# Shaping a minibinder against a glycosyltransferase

The target was a glycosyltransferase family 2 protein from Lactiplantibacillus plantarum: MQVQVSVIVAAYNEEHWLRRCLTSLKKQTLAALEVIIVDDGSTDGTAAICDQYCERWPHLFRVIHQRNQGQGPARNAGITAAHGRYLGFVDADDWVEPTMYATLAATAENVFRIFSRVFAGRLRTCLESFQEYSQEG

The starting design was a 72-residue minibinder: EEPKLSKEQARRLLEAMKDQLERIEKGELEGGEYRINLGDGFVIPYPISKDPEEAKEKARLMIEYLENELSQ

Modelled complex:
């Protein structure tokens, strides 16, 4: 199955909280999830924690180690590496409920079904002179 | 049961559509791949047509839909 959600976690010196954050992401009920951890030049045990999670759950976690550039550039590095259709951002010192991303992904899919229905009629009418196609959902 | 946008998610999407329409009308937004933040750090892709008239029409239709949903 294609990855639906890429969760980006920018981490800088979060050795005390990072395990709680990453464990909550490991417990997500959404199967089509990847987690991209950006270790933004940490000087404490953060980098080792990232490596441990990537080693234990290599199909779920990936880590990017970079020199410290701040939260914005770190999130952008995660975005560039992401394969998911949707993006999630979780602070390294926070945690999320087990059904968080399954619920959000289902809601986003419904949004795109709505877009498809609303636009298909209008788009088809606008392009009817070319007789090119119908949209499939 | 089909999952629905929360009122807050719908409000955020509506705000994004209005901003996009305004920018397209001013010639300040090119077609391409864009993202919309629905809140709680959740971001979805929202492609914008490279044809400005199509992009405006799609934005207006979505605004009308969302305004109706929020009035209920």
């Amino acid at each position: 199955m294609q990855v639906q959600v890429s969760v980006i976690v920018a981490a800088y010196n979060e050795e005390h909280w990072l395990r709680r954050c990453l464990t909550s992401l490991k417990k997500q009920t959404l199967a089509a999830l990847e987690v991209i951890i950006v270790d933004d030049g940490s000087t404490d045990g953060t980098a080792a924690i990232c490596d441990q999670y990537c080693e234990r759950w290599p199909h779920l976690f990936r880590v990017i180690h970079q020199r410290n550039q701040g939260q914005g550039p770190a999130r952008n590095a995660g975005i560039t590496a992401a394969h998911g259709r949707y993006l999630g951002f979780v602070d390294a010192d926070d945690w999320v409920e087990p059904t968080m991303y399954a619920t959000l992904a289902a809601t986003a899919e419904n949004v795109f079904r709505i877009f498809s229905r609303v636009f298909a009629g209008r788009l088809r009418t606008c392009l009817e002179s070319f007789q090119e196609y119908s949209q499939e959902g | 049961e089909e999952p629905k946008l929360s009122k807050e998610q719908a409000r955020r999407l509506l705000e994004a559509m209005k901003d996009q329409l305004e920018r397209i009308e001013k010639g300040e937004l090119e077609g391409g791949e864009y993202r919309i933040n629905l809140g709680d750090g959740f971001v979805i892709p929202y492609p914008i047509s490279k044809d400005p008239e199509e992009a405006k029409e799609k934005a207006r239709l979505m605004i009308e839909y969302l305004e109706n949903e929020l009035s209920q």

The site combined a target strand with neighbouring helices. Binder G41 and V43 made backbone hydrogen bonds to target F89 and L87, while binder F42 lay between the target's strands and helices. The binder's N-terminal loop and helices met a helical stretch of the target around V111, F115 and F119. Residues numbered above 72 belong to the target, as does V5; all others are the binder's.

All structures and binding effects here were predicted by a model, and experiments might show otherwise. Each variant was made from the best design so far, called the parent.

## The paired strand and its flanks

L5Q+P45G replaced a loop leucine that touched target V111 and a strand proline that rested against R85, Y86 and F112. The pair was predicted to weaken binding greatly and was discarded. No reliable bound arrangement emerged. Lost nonpolar contact at either position, or a more flexible strand, could have been responsible.

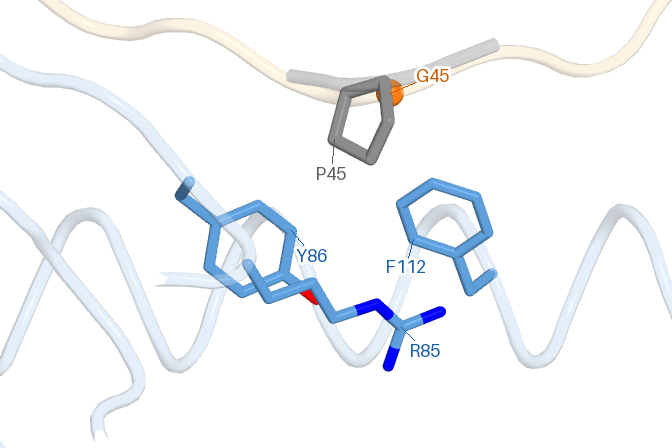
P45G near target R85, Y86 and F112, with the variant laid onto the parent's pose (old side chain gray, new residue orange, target residues blue). Only one of the repeated predictions is pictured each time, with dashes for its possible hydrogen bonds; the text goes by what most predictions agree on, which may be fewer bonds.

F42Y+V43W changed adjacent strand residues. F42 had nestled among target V5, Y86, Y101, L104 and A108, and the V43 side chain had touched F89. Binding was predicted to weaken sharply, and the variant could not be placed with confidence. An added hydroxyl in a largely nonpolar pocket, or a bulky indole beside the paired backbones, may have been hard to accommodate.

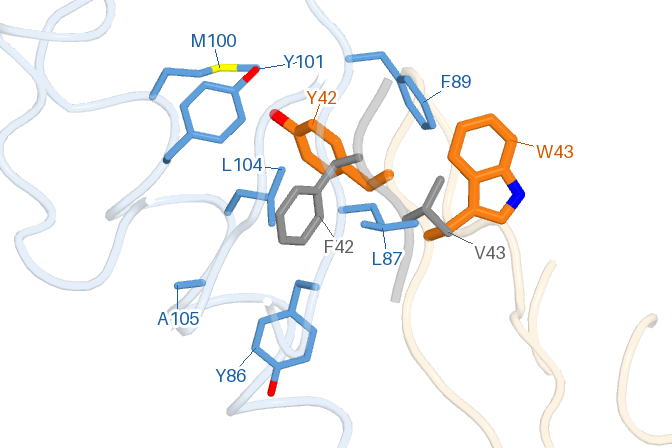
F42Y+V43W with target Y86, L87, F89, Y101 and L104.

E2D+F42Y+K58R combined the same pocket substitution with changes to E2, which touched target N110 and formed a salt bridge with R113, and K58, which lay against F119. The prediction was again much weaker binding, with no dependable pose. Suspicion fell on the shared F42Y, although neither variant isolated it.

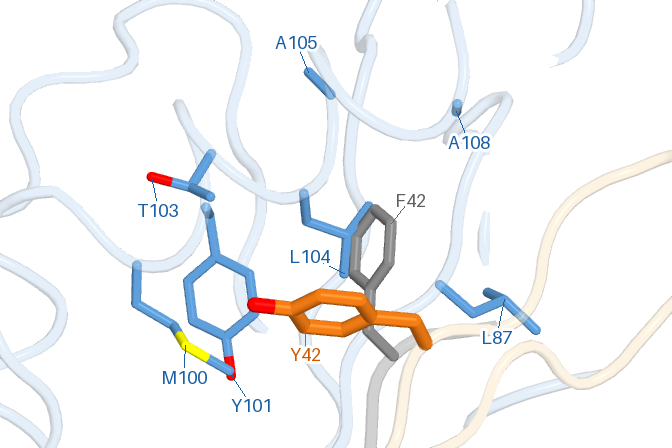
F42Y among target L87, Y101, L104 and A108.

In P45W+K58N, tryptophan replaced the proline beside target R85, Y86 and F112, and asparagine replaced the lysine on F119. These substitutions were predicted to weaken binding severely, leaving the starting design as parent. The binder's position was uncertain. Since both glycine and tryptophan had appeared in poor variants, position 45 may have needed proline's compact, rigid ring.

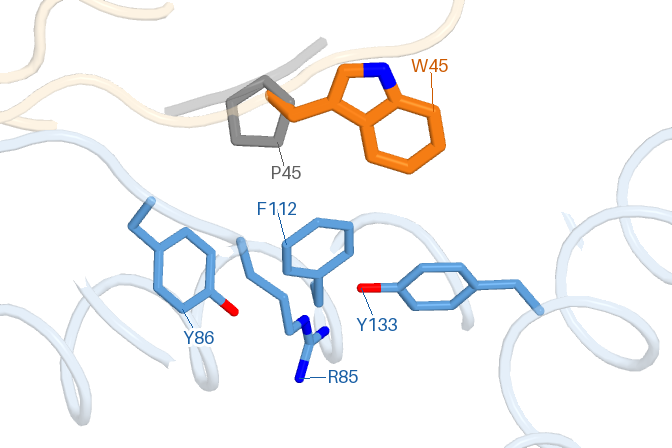
P45W beside target R85, Y86, F112 and Y133.

## The edges of the sheet and the helical face

K4E+R35N+Y65F altered a lysine that grazed target T107 and N110, an arginine on L87 and a tyrosine on I114. Predicted binding was essentially unchanged, so the parent stayed. E4 gained a backbone hydrogen bond to N110, contact with I114 and a salt bridge with R117, while F65 still touched I114. However, N35 left the target, and the E2 salt bridge and a backbone hydrogen bond from P3 to N110 disappeared. Gains and losses plausibly cancelled.

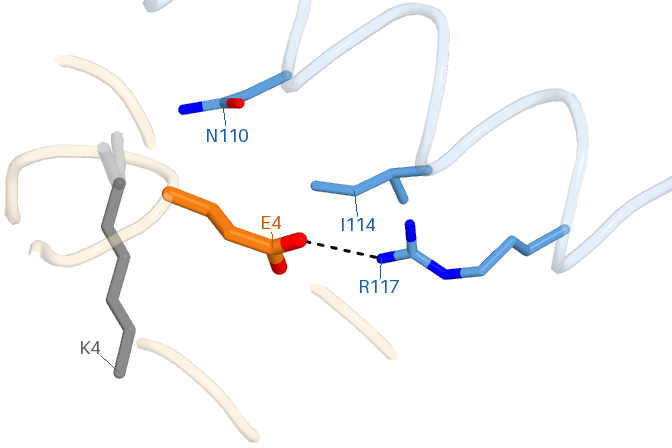
K4E with target N110, I114 and R117.

R35W+V43A exchanged the arginine on target L87 for tryptophan and trimmed the valine that touched F89. This variant was predicted to strengthen binding and became the parent. W35 lay against both Y86 and L87. A43 gave up F89 but kept its backbone hydrogen bond to L87, and binder I44 gained A108 and V111. The broad indole may have covered the target strand better, or alanine may have let the binder settle closer.

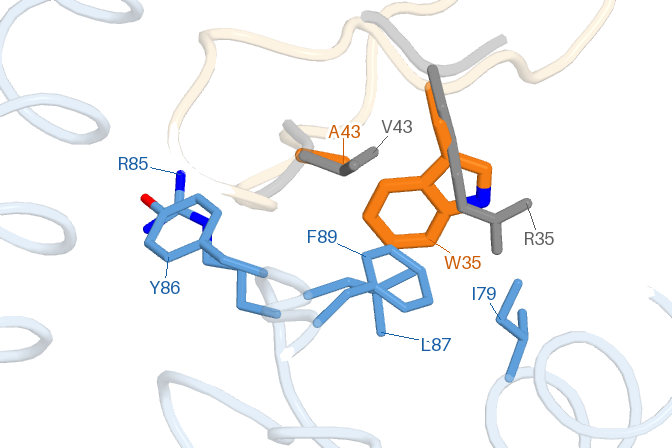
R35W+V43A beside target R85, Y86, L87 and F89.

E54M+K58A+M62K lay in the binder's second helix. E54 had no lasting target contact, K58 touched F119, and M62 reached I114, F115, V118 and F119. The combination was predicted to weaken binding and was dropped. M54 and A58 both touched F119, but K62 retained only F115. Placing a charge against this hydrophobic patch probably cost more than the new contacts returned.

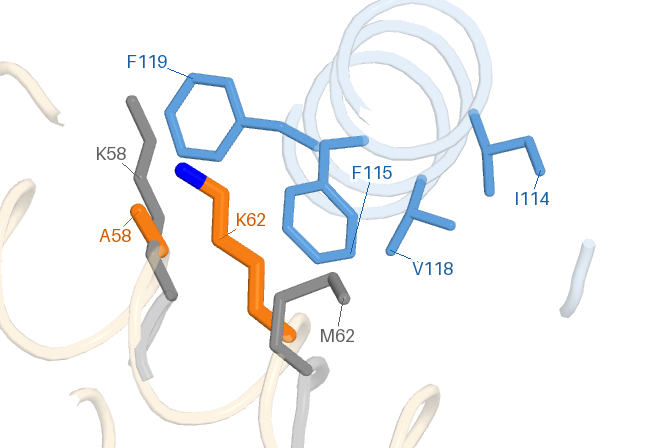
K58A+M62K facing target I114, F115, V118 and F119.

D40W+F42L+A43E changed an aspartate that skimmed target F89 and M100, the pocket phenylalanine, and the alanine paired with L87. Weaker binding was predicted. E43 kept the backbone bond and touched F89, and W40 met L104, but L42 reached only L104 of the pocket residues. Leucine, though hydrophobic, apparently could not fill the space of the aromatic ring.

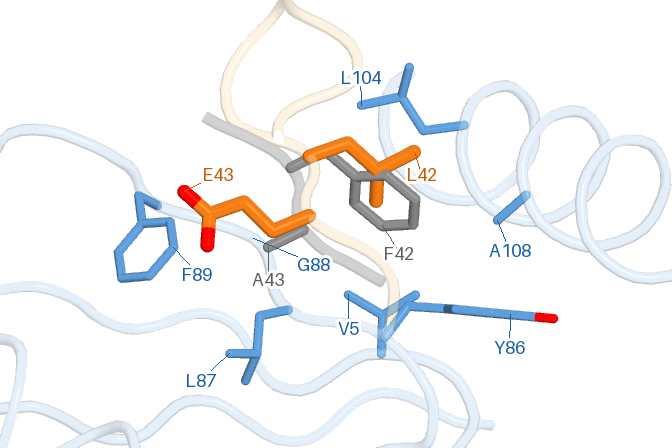
F42L+A43E with target V5, Y86, L87, F89, L104 and A108.

P45A+Y46I removed the proline on target Y86 and F112 and the tyrosine on F115 and F119. Binding was predicted to weaken greatly, and no trustworthy pose remained to interpret. Both original rings had faced aromatic target residues, so either loss could have spoiled the fit.

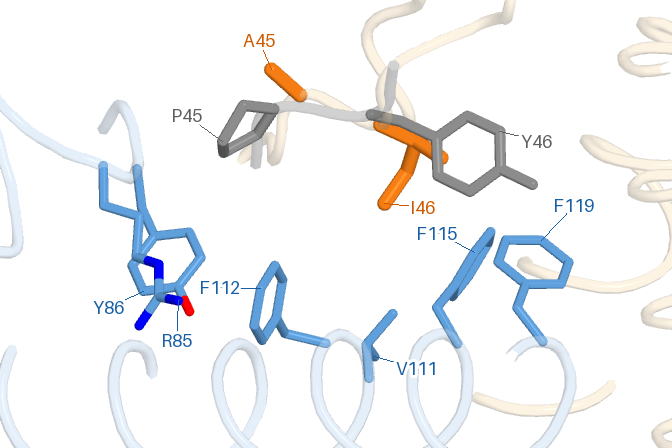
P45A+Y46I near target Y86, F112, F115 and F119.

## Around target T107 and the neighbouring pocket

L38F+K58Q enlarged a leucine that only brushed target V111 and replaced the lysine on F119. It left predicted binding about level and was not carried forward. F38 contacted T107 and V111, and Q58 touched F119 and C126, but binder I44 lost A108 and F112. Packing seemed to have been redistributed without being improved.

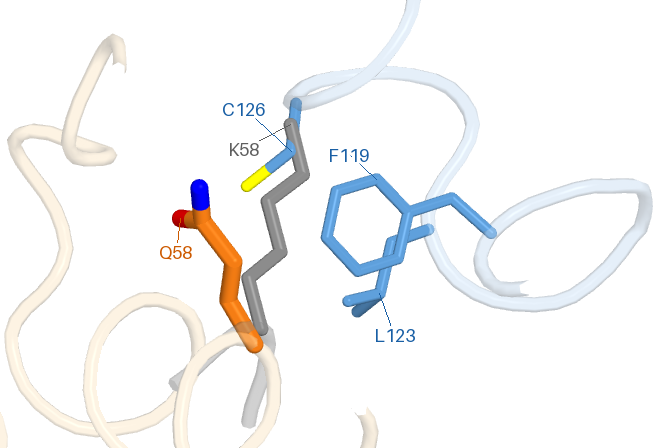
K58Q beside target F119, L123 and C126.

Q9E+Q20I changed the binder's first helix, where Q9 had lightly touched target T107 and Q20 had no steady partner on the target. The pair was predicted to strengthen binding greatly and joined R35W+V43A in the parent. E9 sat against T107 and hydrogen-bonded to it, and binder L13 gained V111. A carboxylate is a good acceptor for a threonine hydroxyl, which may have anchored the helix. I20 stayed off the interface, although it could have helped through the binder's own fold.

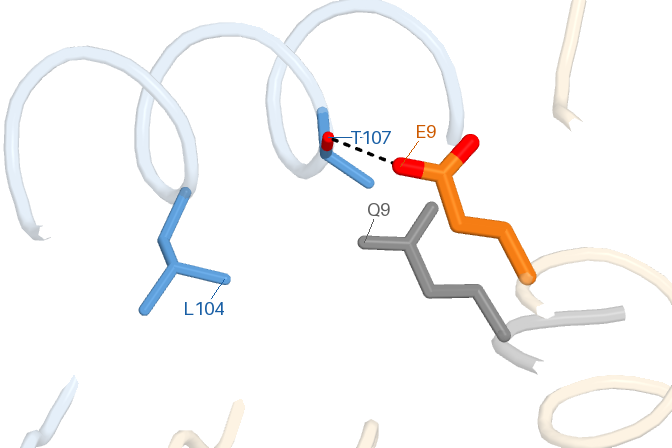
Q9E with target L104 and T107.

K4S+F42M replaced a lysine whose backbone bonded to target N110 and the phenylalanine now surrounded by target V5, Y86, L87, Y101, L104 and A108. A large weakening of binding was predicted. S4 preserved the backbone bond, whereas M42 touched only L104. The likelier cause was therefore at position 42, where a flexible chain had replaced a broad, flat ring.

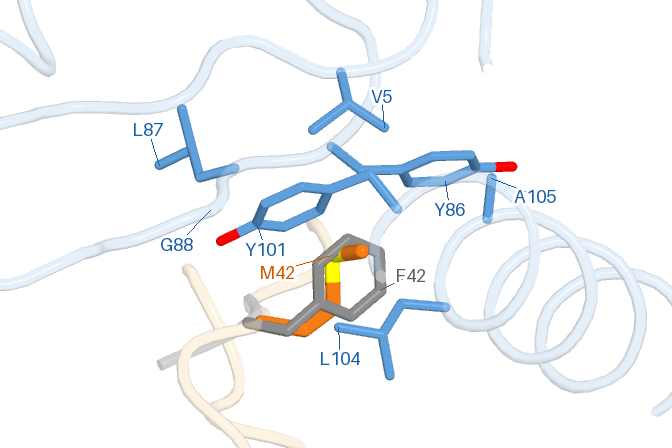
F42M among target V5, Y86, L87, Y101 and L104.

W35D+F42P removed the tryptophan lying along target R85, Y86 and L87 together with the pocket phenylalanine. This was predicted to weaken binding severely. D35 made no stable target contact, P42 met only L104, and the backbone bond between binder G41 and target F89 was lost. Beyond the missing aromatic surface, proline's constrained backbone may have disrupted strand pairing.

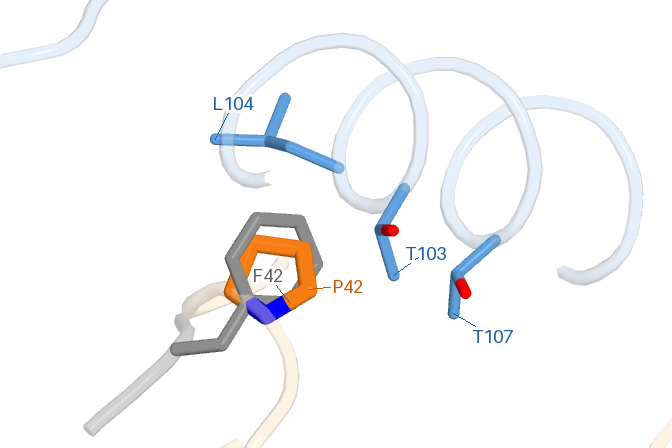
F42P near target T103, L104 and T107, with the parent laid onto the variant's pose.

## The target helix around V111

E2F+L5S+Y46W altered a glutamate that just reached target R117, the leucine on V111 and I114, and the tyrosine on F115. Predicted binding weakened greatly, and the binder shifted on the target. F2 took over V111 and I114, S5 lost contact, and W46 touched V111 and F115. Binder P3 came away from N110, R113 and R117. The new aromatic contacts apparently did not compensate for the rearranged loop.

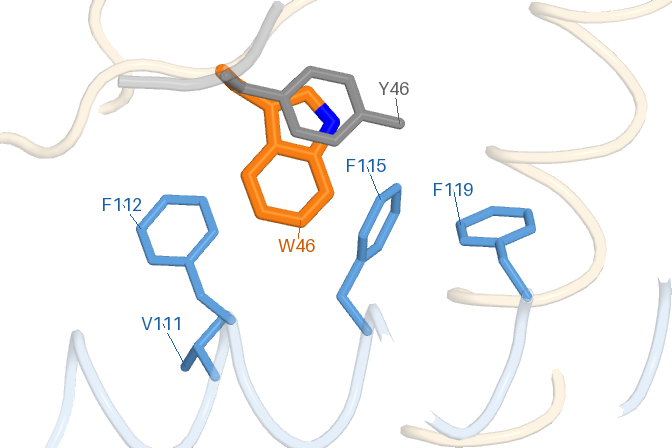
Y46W facing target V111, F112, F115 and F119.

D19R+L38I+P47E involved little of the interface: D19 and P47 had no persistent target contacts, and L38 grazed V111. The variant was predicted to strengthen binding, and all three substitutions passed into the parent. I38 only brushed T107 and V111, R19 and E47 remained off the interface, and binder M62 lost F119. The contacts did not explain the gain.

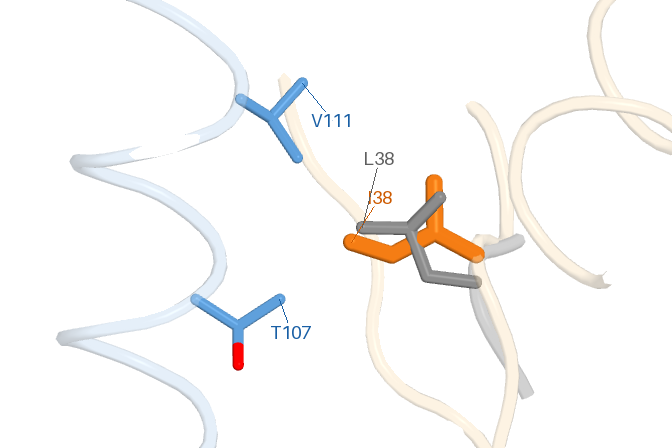
L38I beside target T107 and V111.

L5M+E9K+A43G changed the leucine on target V111 and I114, the glutamate bonded to T107, and the alanine paired with L87. Together they were predicted to weaken binding sharply. M5 kept only V111, K9 touched T107 without a hydrogen bond, and binder K4 lost its backbone bond to N110. G43 remained paired. Lysine's side chain cannot act as an acceptor, which may have mattered, as may poorer loop packing or a looser strand.

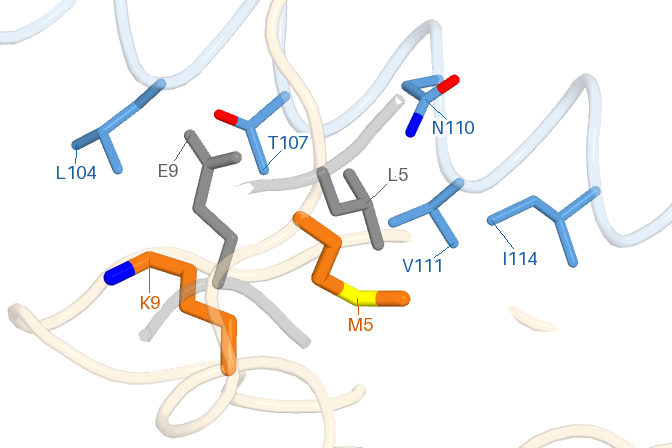
L5M+E9K with target T107, N110, V111 and I114.

## The central strand and the rim at target R122

G41A+F42M+I44V replaced the glycine bonded to target F89, the pocket phenylalanine, and an isoleucine touching Y86, V111, F112 and F115. Much weaker binding was predicted. A41 kept the backbone bond, but M42 reached only L104 and A108, and V44 only Y86 and A108. Binder P45 also lost F112. Strand pairing seemed insufficient once the hydrophobic packing around it had thinned.

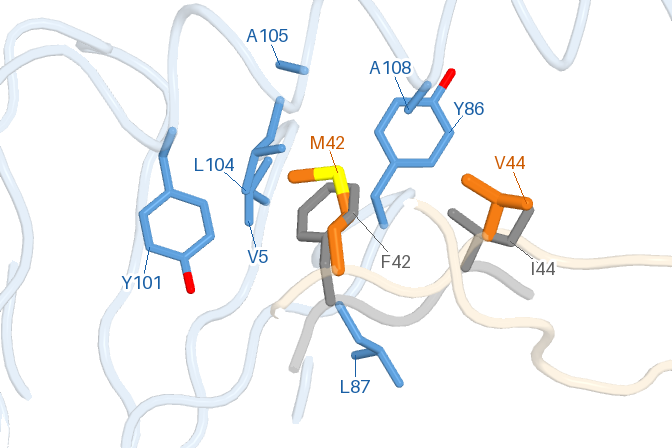
F42M+I44V among target V5, Y86, Y101, L104 and A108.

G41M+F42Y+E57D revisited the glycine paired with target F89 and the pocket phenylalanine, and shortened a glutamate that formed a salt bridge with R122. The set was predicted to weaken binding greatly. M41 kept its backbone bond and added M100, but Y42 touched only L104, and D57 no longer reached the target. Poor accommodation of the hydroxyl would fit all the F42Y variants, although losing R122 may have contributed here.

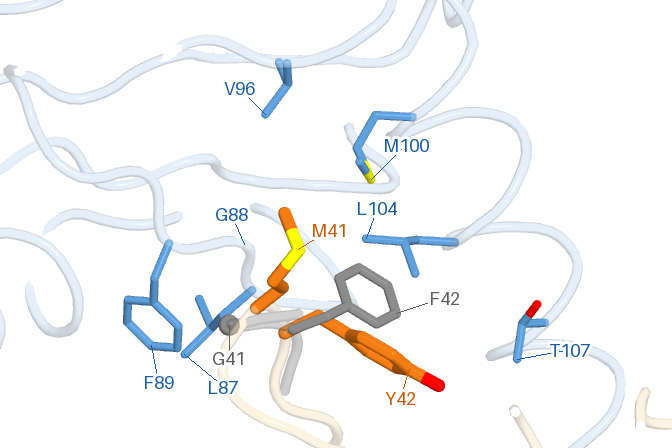
G41M+F42Y with target L87, F89, M100 and L104.

K4Q+E57Q removed the charges from the lysine whose backbone bonded to target N110 and the glutamate paired with R122. Binding was predicted to stay much the same, and the parent was retained. Q4 kept the backbone bond, while Q57 lay against R122 and hydrogen-bonded to it. A neutral polar side chain of similar length apparently served as well as glutamate.

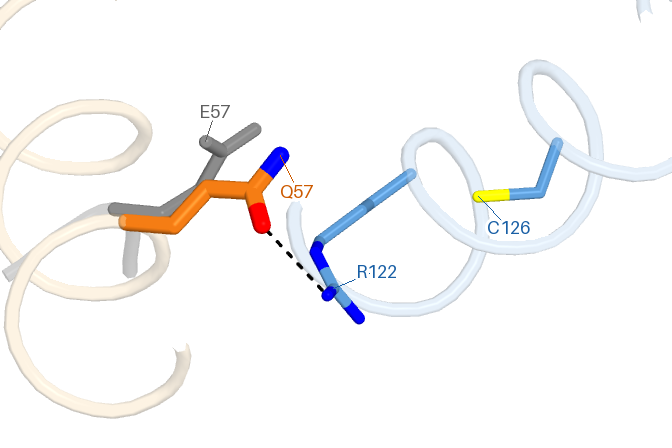
E57Q beside target R122 and C126.

## The whole interface

The best design carried Q9E+D19R+Q20I+R35W+L38I+V43A+P47E. It was predicted to bind far more strongly than the starting design, and its interface was modelled with confidence.

Its sequence was: EEPKLSKEEARRLLEAMKRILERIEKGELEGGEYWINIGDGFAIPYEISKDPEEAKEKARLMIEYLENELSQ

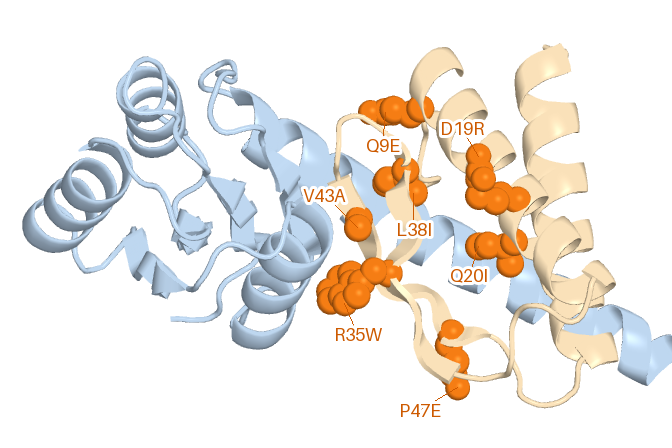
The final complex, with the target pale blue, the binder pale orange and side chains that differ from the start as orange spheres.

The predictions favored a binder that paired its backbone with target F89 and L87 through positions 41 and 43 and set phenylalanine 42 into the adjoining pocket. Around this core they favored hydrophobic and aromatic surfaces: W35 along target R85 to L87, accompanied by A43; I44, P45 and Y46 across Y86, F112 and F115; and L5 and M62 on the helical face from V111 to V118. At the edges, they favored a hydrogen-bond acceptor such as E9 for target T107, and accepted either glutamate or glutamine at position 57 for R122.

The predictions argued most consistently against replacing F42, whether with tyrosine, leucine, methionine or proline, and against replacing P45. They also disfavored variants with a polar residue at position 5 or lysine at 9 or 62. Because substitutions always came in groups, each of these preferences remained an inference, but added peripheral contacts never made up for a poorly filled pocket in predicted binding.